Shaping a nanobody against a Bacillaceae acylphosphatase

The starting design is a 124-residue nanobody that lays its CDR3 loop across a helix and neighbouring strands of an acylphosphatase from Bacillaceae.

Target sequence: MKRLHVIVHGRVQGVGFRYYAQHEALKWDLTGWVKNNEDGTVELEAQGHEERIHLFIDKIRQGSPFSKVTHLDIQSIDPIPNEKTFRIIY

Starting nanobody: QVQLQESGGGLVQAGGSLKLSCTASGLTASVKSMGWFRQIARKKREFVASINKEDDKTNYLDSVKGRFIISRDDAKNTLYLQMNSLKPEDTAVYYCAASKYSWPSRDESDYAYWGQGTQVTVSS

Predicted starting complex, target first:
């Protein structure tokens, strides 16, 4: 079980990116959250099996059709027990 | 059977430069990125720099950004770390590492393959 904290840079707000991230996370059975930051970045935490979380990261780097991801800041953090959802924070 | 071998370490005065090399053999298509870590005294290995093998995008530890330059030579299967403006705090054993992930975190657990390390000592 692995948990990553990610800051997504680029043209990533106002383009459906958080919904894209949630959809991809659910596809890979990941839990966590995603939110827009005031500085224009998207911040997320994702938790799950190591292989699946890295498949998810590949999709996040690729981005949604109307987004342009330019850089990811990725840190490993401690897992959270009993997390059941991947939610969008507004 | 990925094998990594560092070279180019040594003793250098503060303000000086060194270039580390890491020769790789047995690299498979599954290796997606490479990087450098360092270990200072009995501490955990600290991320220094990484490079993605497909697009050459790089990441650096903040304290080395602007002083260190990671690069690759595909023809020679060699990873480099150009270290400029060296400080005594850069004294460490430097390790070459390889990852099966295109976008690994800065945690050493994301890197499956490691060299044996080369000592860099920066004197004041």
């Amino acid at each position: 079980m692995k948990r990553l904290h990610v800051i997504v840079h680029g043209r990533v707000q106002g383009v459906g990116f958080r919904y894209y991230a949630q959809h991809e996370a659910l596809k890979w059975d990941l839990t966590g959250w995603v939110k827009n930051n005031e500085d224009g970045t998207v911040e997320l935490e994702a938790q799950g099996h190591e292989e699946r979380i890295h498949l998810f990261i590949d999709k996040i780097r690729q981005g949604s059709p109307f987004s342009k991801v330019t850089h990811l800041d990725i840190q490993s953090i401690d897992p959270i027990p009993n997390e059941k959802t991947f939610r969008i924070i507004y | 059977q990925v094998q990594l071998q560092e070279s180019g370490g040594g003793l250098v005065q503060a303000g000086g430069s060194l270039k580390l090399s890491c020769t790789a053999s047995g690299l498979t298509a599954s290796v997606k990125s490479m990087g450098w870590f360092r270990q200072i005294a009995r501490k955990k290995r600290e991320f220094v720099a990484s490079i993605n093998k497909e697009d050459d995008k790089t990441n650096y530890l903040d304290s080395v950004k602007g002083r260190f330059i990671i690069s690759r030579d595909d023809a020679k299967n060699t990873l480099y770390l150009q270290m400029n403006s060296l400080k005594p705090e850069d004294t460490a054993v430097y390790y070459c590492a390889a990852s099966k992930y295109s976008w690994p975190s800065r945690d050493e657990s994301d890197y499956a393959y490691w060299g044996q390390g080369t000592q860099v000592t920066v004197s004041s």

Numbering runs sequentially along each chain, without an antibody scheme. On the target helix, binder Y101 hydrogen-bonds to E50 and rests against H54, while binder W103 covers I57 and R61. Along the strands, binder S105 meets target I74 and Q75, binder D107 meets target S76, and binder D110 forms a salt bridge with target K2. Like charges sit close together at binder D110 and target E50, and at binder K57, in CDR2, and target R61.

All structures and binding effects here are computed, not measured. Substitutions are always in the binder, and each design is compared with its parent, the best design so far.

Q: Is there any binding benefit from S105H+D110Y?

A: None, the pair is a predicted liability. It enlarges the serine beside target I74 and Q75 and removes the charge that pairs with target K2. The new contacts are uncertain, and either change could be responsible.

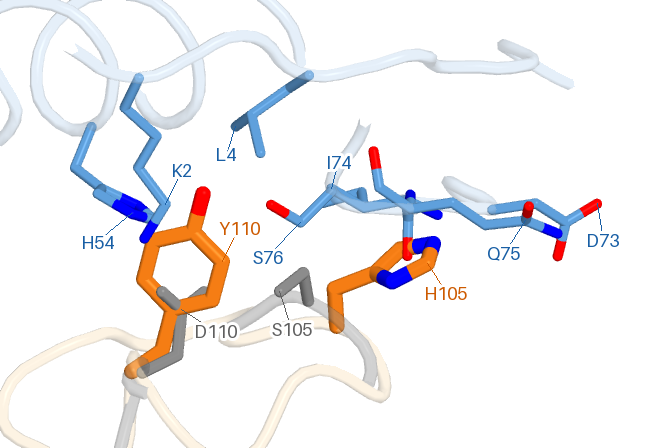
S105H+D110Y overlaid on the parent's pose near target K2, I74 and Q75, with old side chains gray, new ones orange and target residues blue. Each close-up shows one of several predicted models, with close polar atoms joined by dashes; a bond that most other predictions lack is treated as absent in the text.

Q: True or false: the E54Y design would outperform the parent in binding the target.

A: False, it is predicted to underperform. Binder E54, in CDR2, has no consistent target contact, and the tyrosine cannot be placed reliably, so the contacts do not explain the loss.

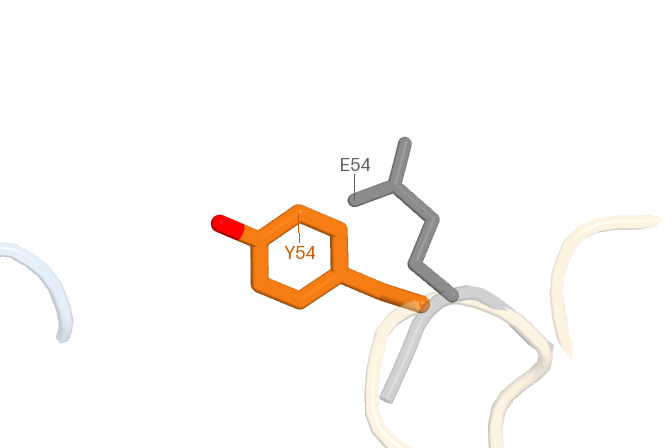
E54Y overlaid on the parent's pose, with no target residue near enough to draw.

Q: Imagine a design differing from the parent only by Y101S+W103F+S105A. How would its affinity compare?

A: Predicted affinity is far lower. The substitutions remove the tyrosine bonded to target E50, shrink the ring over target I57 and R61, and strip a hydroxyl beside the strand. Lost helix contact is a plausible cause, but the pose is uncertain and no substitution is isolated.

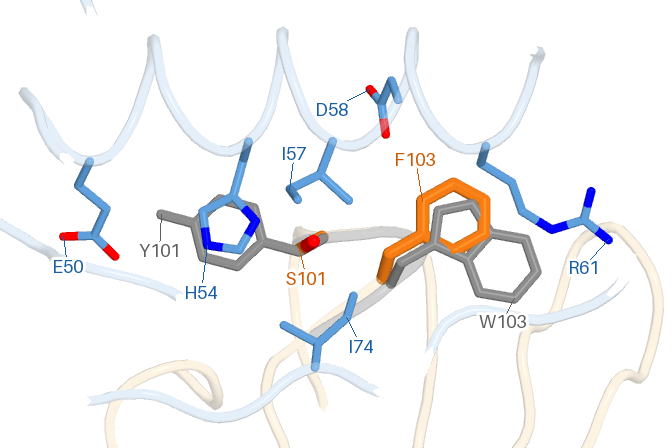
Y101S and W103F overlaid on the parent's pose near target E50, H54, I57 and R61.

Q: In which direction does S102Q+W103F+S105N shift affinity?

A: Sharply downward, by prediction. Binder S102 only grazes target D58, whereas W103 and S105 lie against the helix and strand. No dependable pose emerges. W103F recurs here, but its companions prevent assigning it the blame.

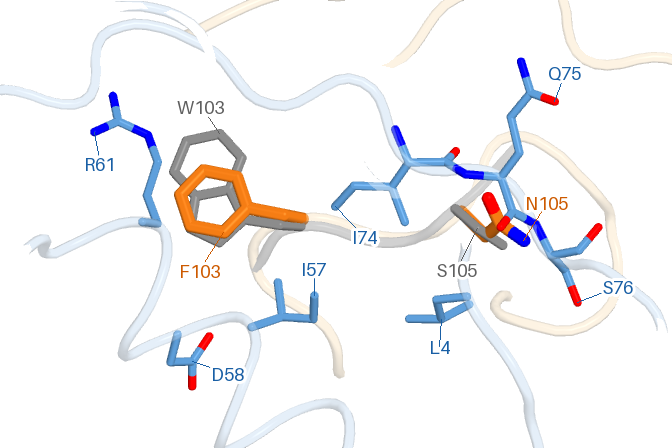
W103F and S105N overlaid on the parent's pose near target I57, R61, I74 and Q75.

Q: Does S105I bring any binding benefit?

A: None, it is a large predicted liability. The serine fits against target I74 and Q75. A branched hydrophobic side chain might seem suited to that neighbourhood, but it may need more room than exists. Its placement is unresolved.

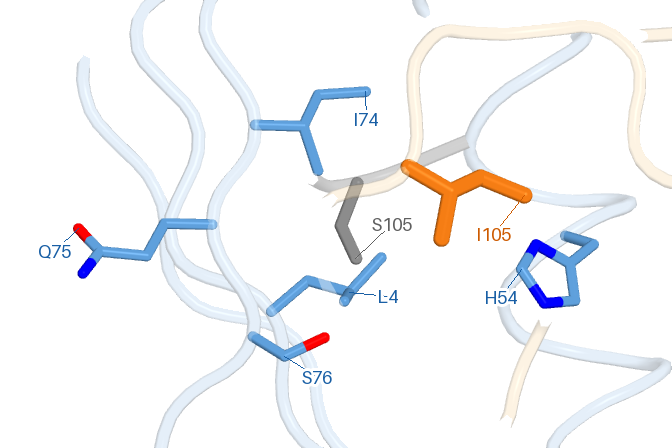
S105I beside target I74, Q75 and S76.

Q: True or false: D110Y alone would bind the target better than the parent.

A: False, it is expected to bind far worse. Whatever its uncertain pose, a neutral tyrosine cannot keep the salt bridge to target K2, which probably matters. The contacts do not explain why the loss is milder alongside S105H.

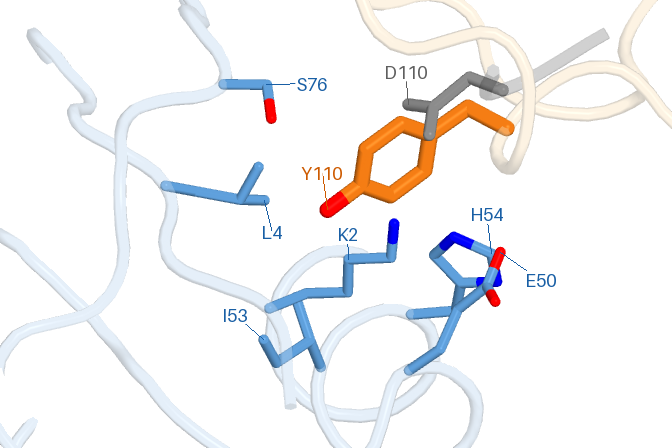
D110Y among target K2, L4, E50 and H54.

Q: Suppose only Y101N+D107E+S109I separates a design from the parent. How does affinity compare?

A: Computed affinity is much lower, with no settled binding geometry. In the parent, D107 touches target S76 and S109 skims target E50. Asparagine probably cannot match the reach of Y101 to target E50 and H54, though all three changes may contribute.

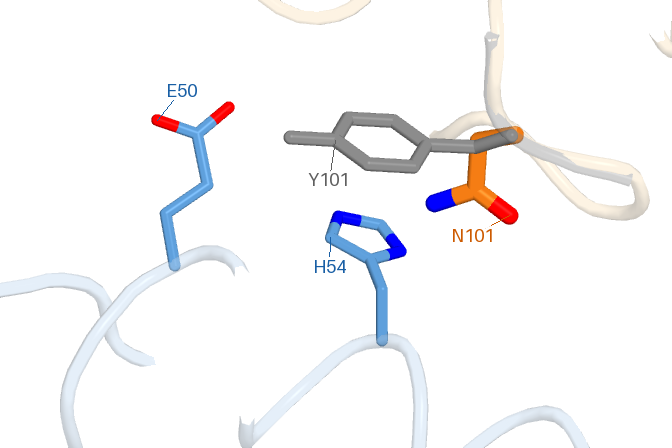
Y101N overlaid on the parent's pose near target E50 and H54.

Q: Which way does K57Y+S109T+D110E move affinity?

A: Upward, by prediction, and this design becomes the parent. Binder Y57 rests on target H71 and removes a positive charge near target R61, which now forms a salt bridge with binder D55. The longer E110 keeps the bridge to target K2 and adds a hydrogen bond to target H54, though it remains near target E50. Binder T109 makes only glancing contact, and W103 gains target L72. Better charge matching and longer reach may both help, but their shares cannot be separated.

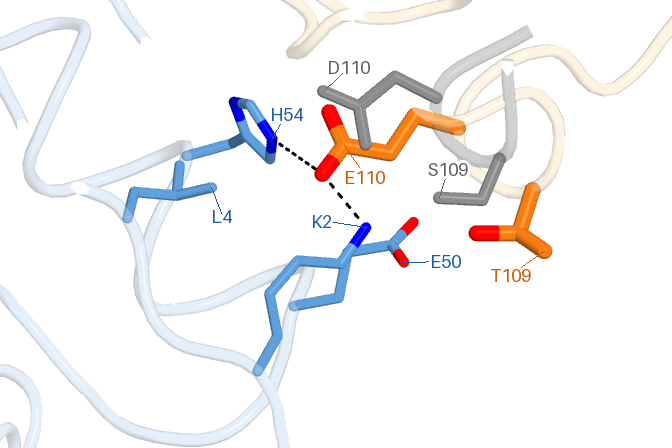
S109T and D110E near target K2, E50 and H54.

Q: Is anything gained in binding from D107L?

A: No, it carries a heavy predicted cost. Binder D107 only brushes target K2 and S76, and the leucine's position is unclear. Such light contact hardly explains the loss, although an acid near that lysine may be useful.

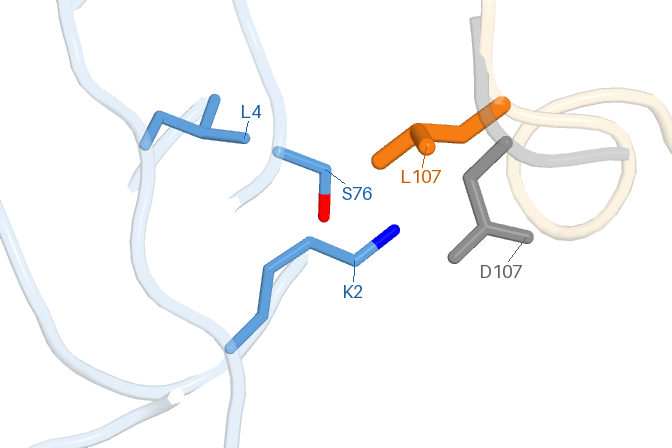
D107L overlaid on the parent's pose near target K2, L4 and S76.

Q: True or false: E54K+D107Y would outperform the parent.

A: False, predicted binding falls far short. Binder E54 lightly touches target R61, as D107 does target K2, so both substitutions remove an acid near a positive charge. Poorer electrostatics is a reasonable inference, without a trustworthy pose to support it.

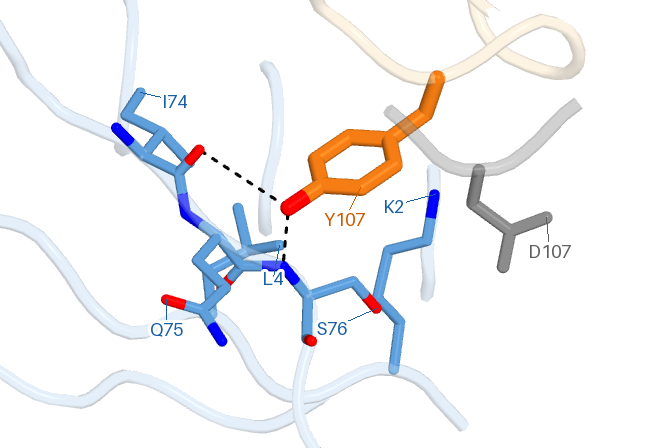
D107Y near target K2, L4 and S76.

Q: Picture the parent with only S102E added. How would its affinity compare?

A: Modelled affinity is far lower. Binder S102 has no stable partner, and the new pose is uncertain, so contacts give no direct explanation. Repulsion from nearby target D58 is one possibility.

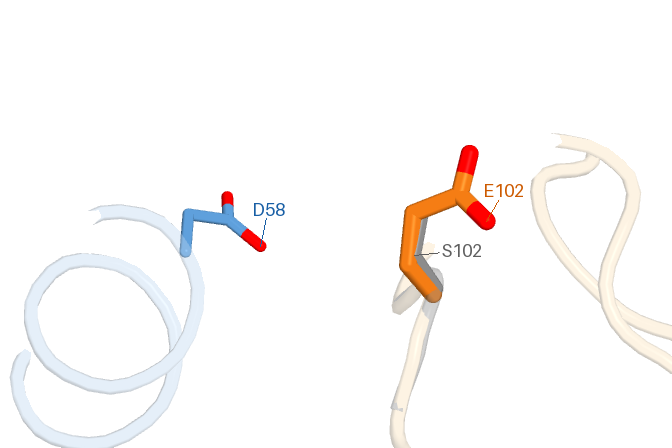
S102E overlaid on the parent's pose near target D58.

Q: In which direction does P104N push affinity?

A: Steeply downward, in the prediction. Binder P104 scarcely meets target H54, and the asparagine has no reliable placement. Because proline restricts the backbone, its value may lie in holding CDR3 in shape.

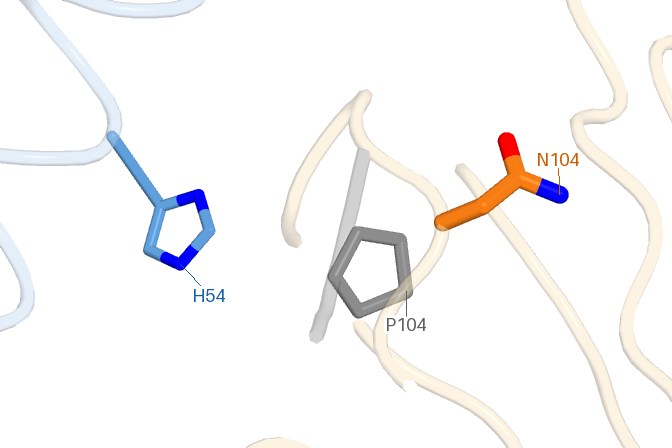
P104N overlaid on the parent's pose near target H54.

Q: Does binding benefit from Y101V+S102H?

A: No, the pair is a major predicted liability and leaves the pose undefined. Valine lacks the ring and hydroxyl that Y101 offers target E50 and H54. That loss is a likely cause, but histidine at binder position 102 could also hurt.

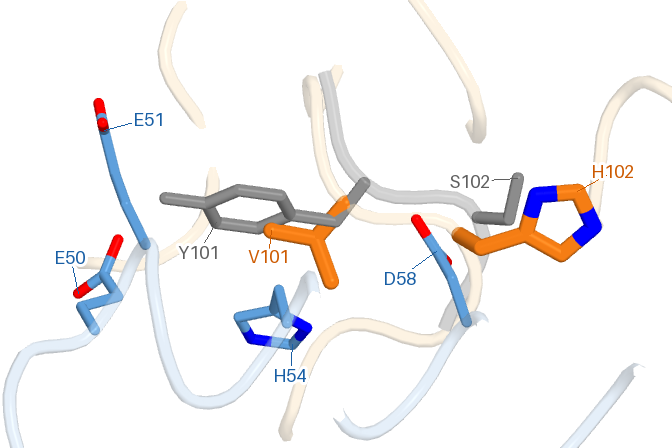
Y101V+S102H overlaid on the parent's pose near target E50, H54 and D58.

Q: True or false: W103I would beat the parent at binding.

A: True, by prediction, and it is carried forward. The tryptophan contacts target I57, R61, H71 and L72. Isoleucine keeps the first two, and its backbone hydrogen-bonds to target H54. Binder Y57 also gains contact with target R61 and hydrogen bonds to target H71 and the L72 backbone. A smaller hydrophobic residue may let both loops settle closer.

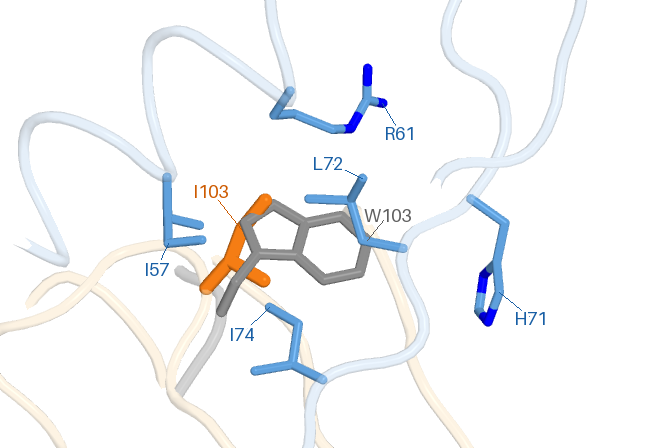
W103I among target I57, R61, H71 and L72.

Q: Imagine changing the parent only by Y101G+I103W+S105V. How would affinity compare?

A: Expected affinity is much lower, and the pose is unresolved. Glycine gives up side-chain contacts with target E50, E51 and H54, tryptophan reverses the preceding substitution, and valine adds branching where S105 lightly touches the target. Each could contribute.

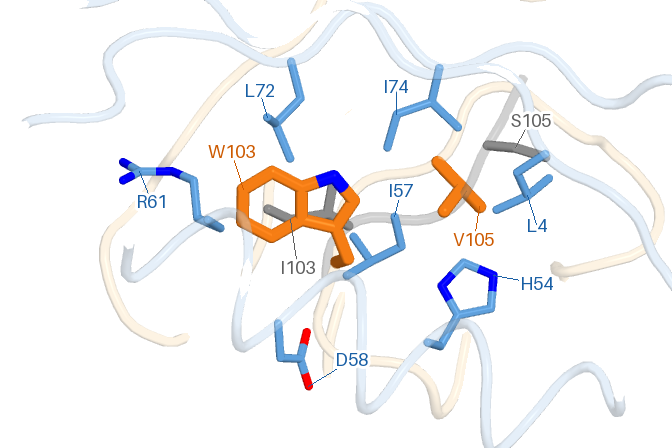
I103W and S105V overlaid on the parent's pose near target I57, R61 and I74.

Q: Which way does Y57H+K100E shift affinity?

A: Upward, as computed, and both substitutions are kept. Binder H57 lies against target R61, H71 and L72 and retains the hydrogen bond to the L72 backbone. The tyrosine's bond to target H71 goes, but binder N59 and the T58 backbone now bond to that histidine, and N59 also reaches the target L72 backbone. K100E gives up a salt bridge to target E51 without finding a steady partner. The richer CDR2 network may outweigh that loss, though neither substitution is tested alone.

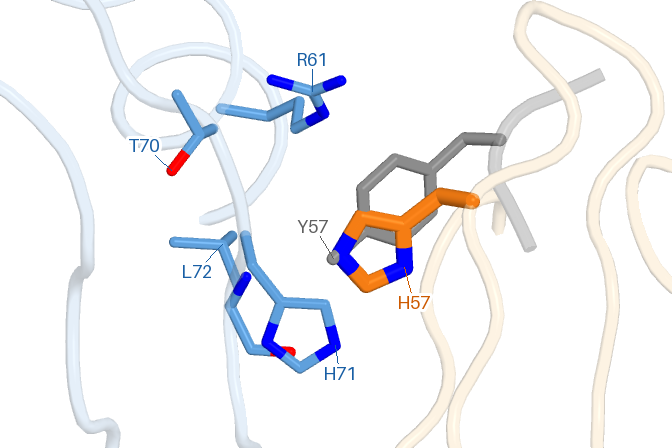
Y57H beside target R61, H71 and L72.

The best design overall carries K57H+K100E+W103I+S109T+D110E. It has a confidently modelled interface and is predicted to bind far better than the start.

Final nanobody: QVQLQESGGGLVQAGGSLKLSCTASGLTASVKSMGWFRQIARKKREFVASINKEDDHTNYLDSVKGRFIISRDDAKNTLYLQMNSLKPEDTAVYYCAASEYSIPSRDETEYAYWGQGTQVTVSS

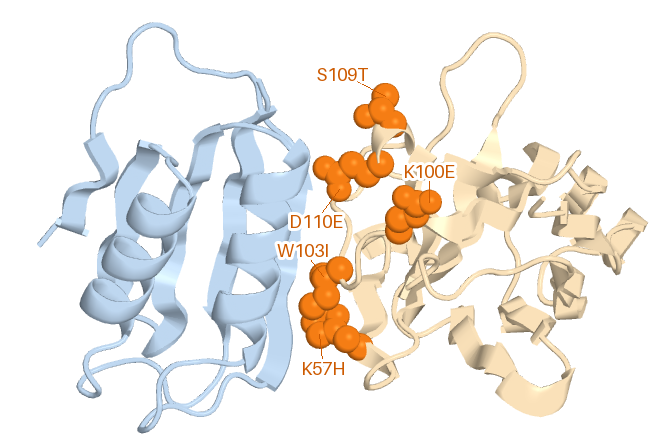
The final complex, with the target pale blue, the binder pale orange and side chains that differ from the start as orange spheres.

Against this target, the predictions favor a binder that engages helix and strands with both CDR2 and CDR3. On the helix, they favor tyrosine at binder 101 for target E50 and H54, although it is never replaced alone. Binder 103 suits a compact hydrophobic isoleucine, which ends up against target R61, L72 and I74. In CDR2, histidine at 57 and its polar neighbours T58 and N59 supply hydrogen bonds around target H71 and L72.

Complementary charges complete the interface: binder D55 pairs with target R61, binder R106 with target D73, and binder D107 and E110 with target K2, the glutamate also reaching target H54. The predictions argue against trading the acids at binder 107 and 110 for hydrophobic or aromatic residues, enlarging S105, placing an acid at 102, or disturbing binder P104 and E54, even though those last two make little direct contact.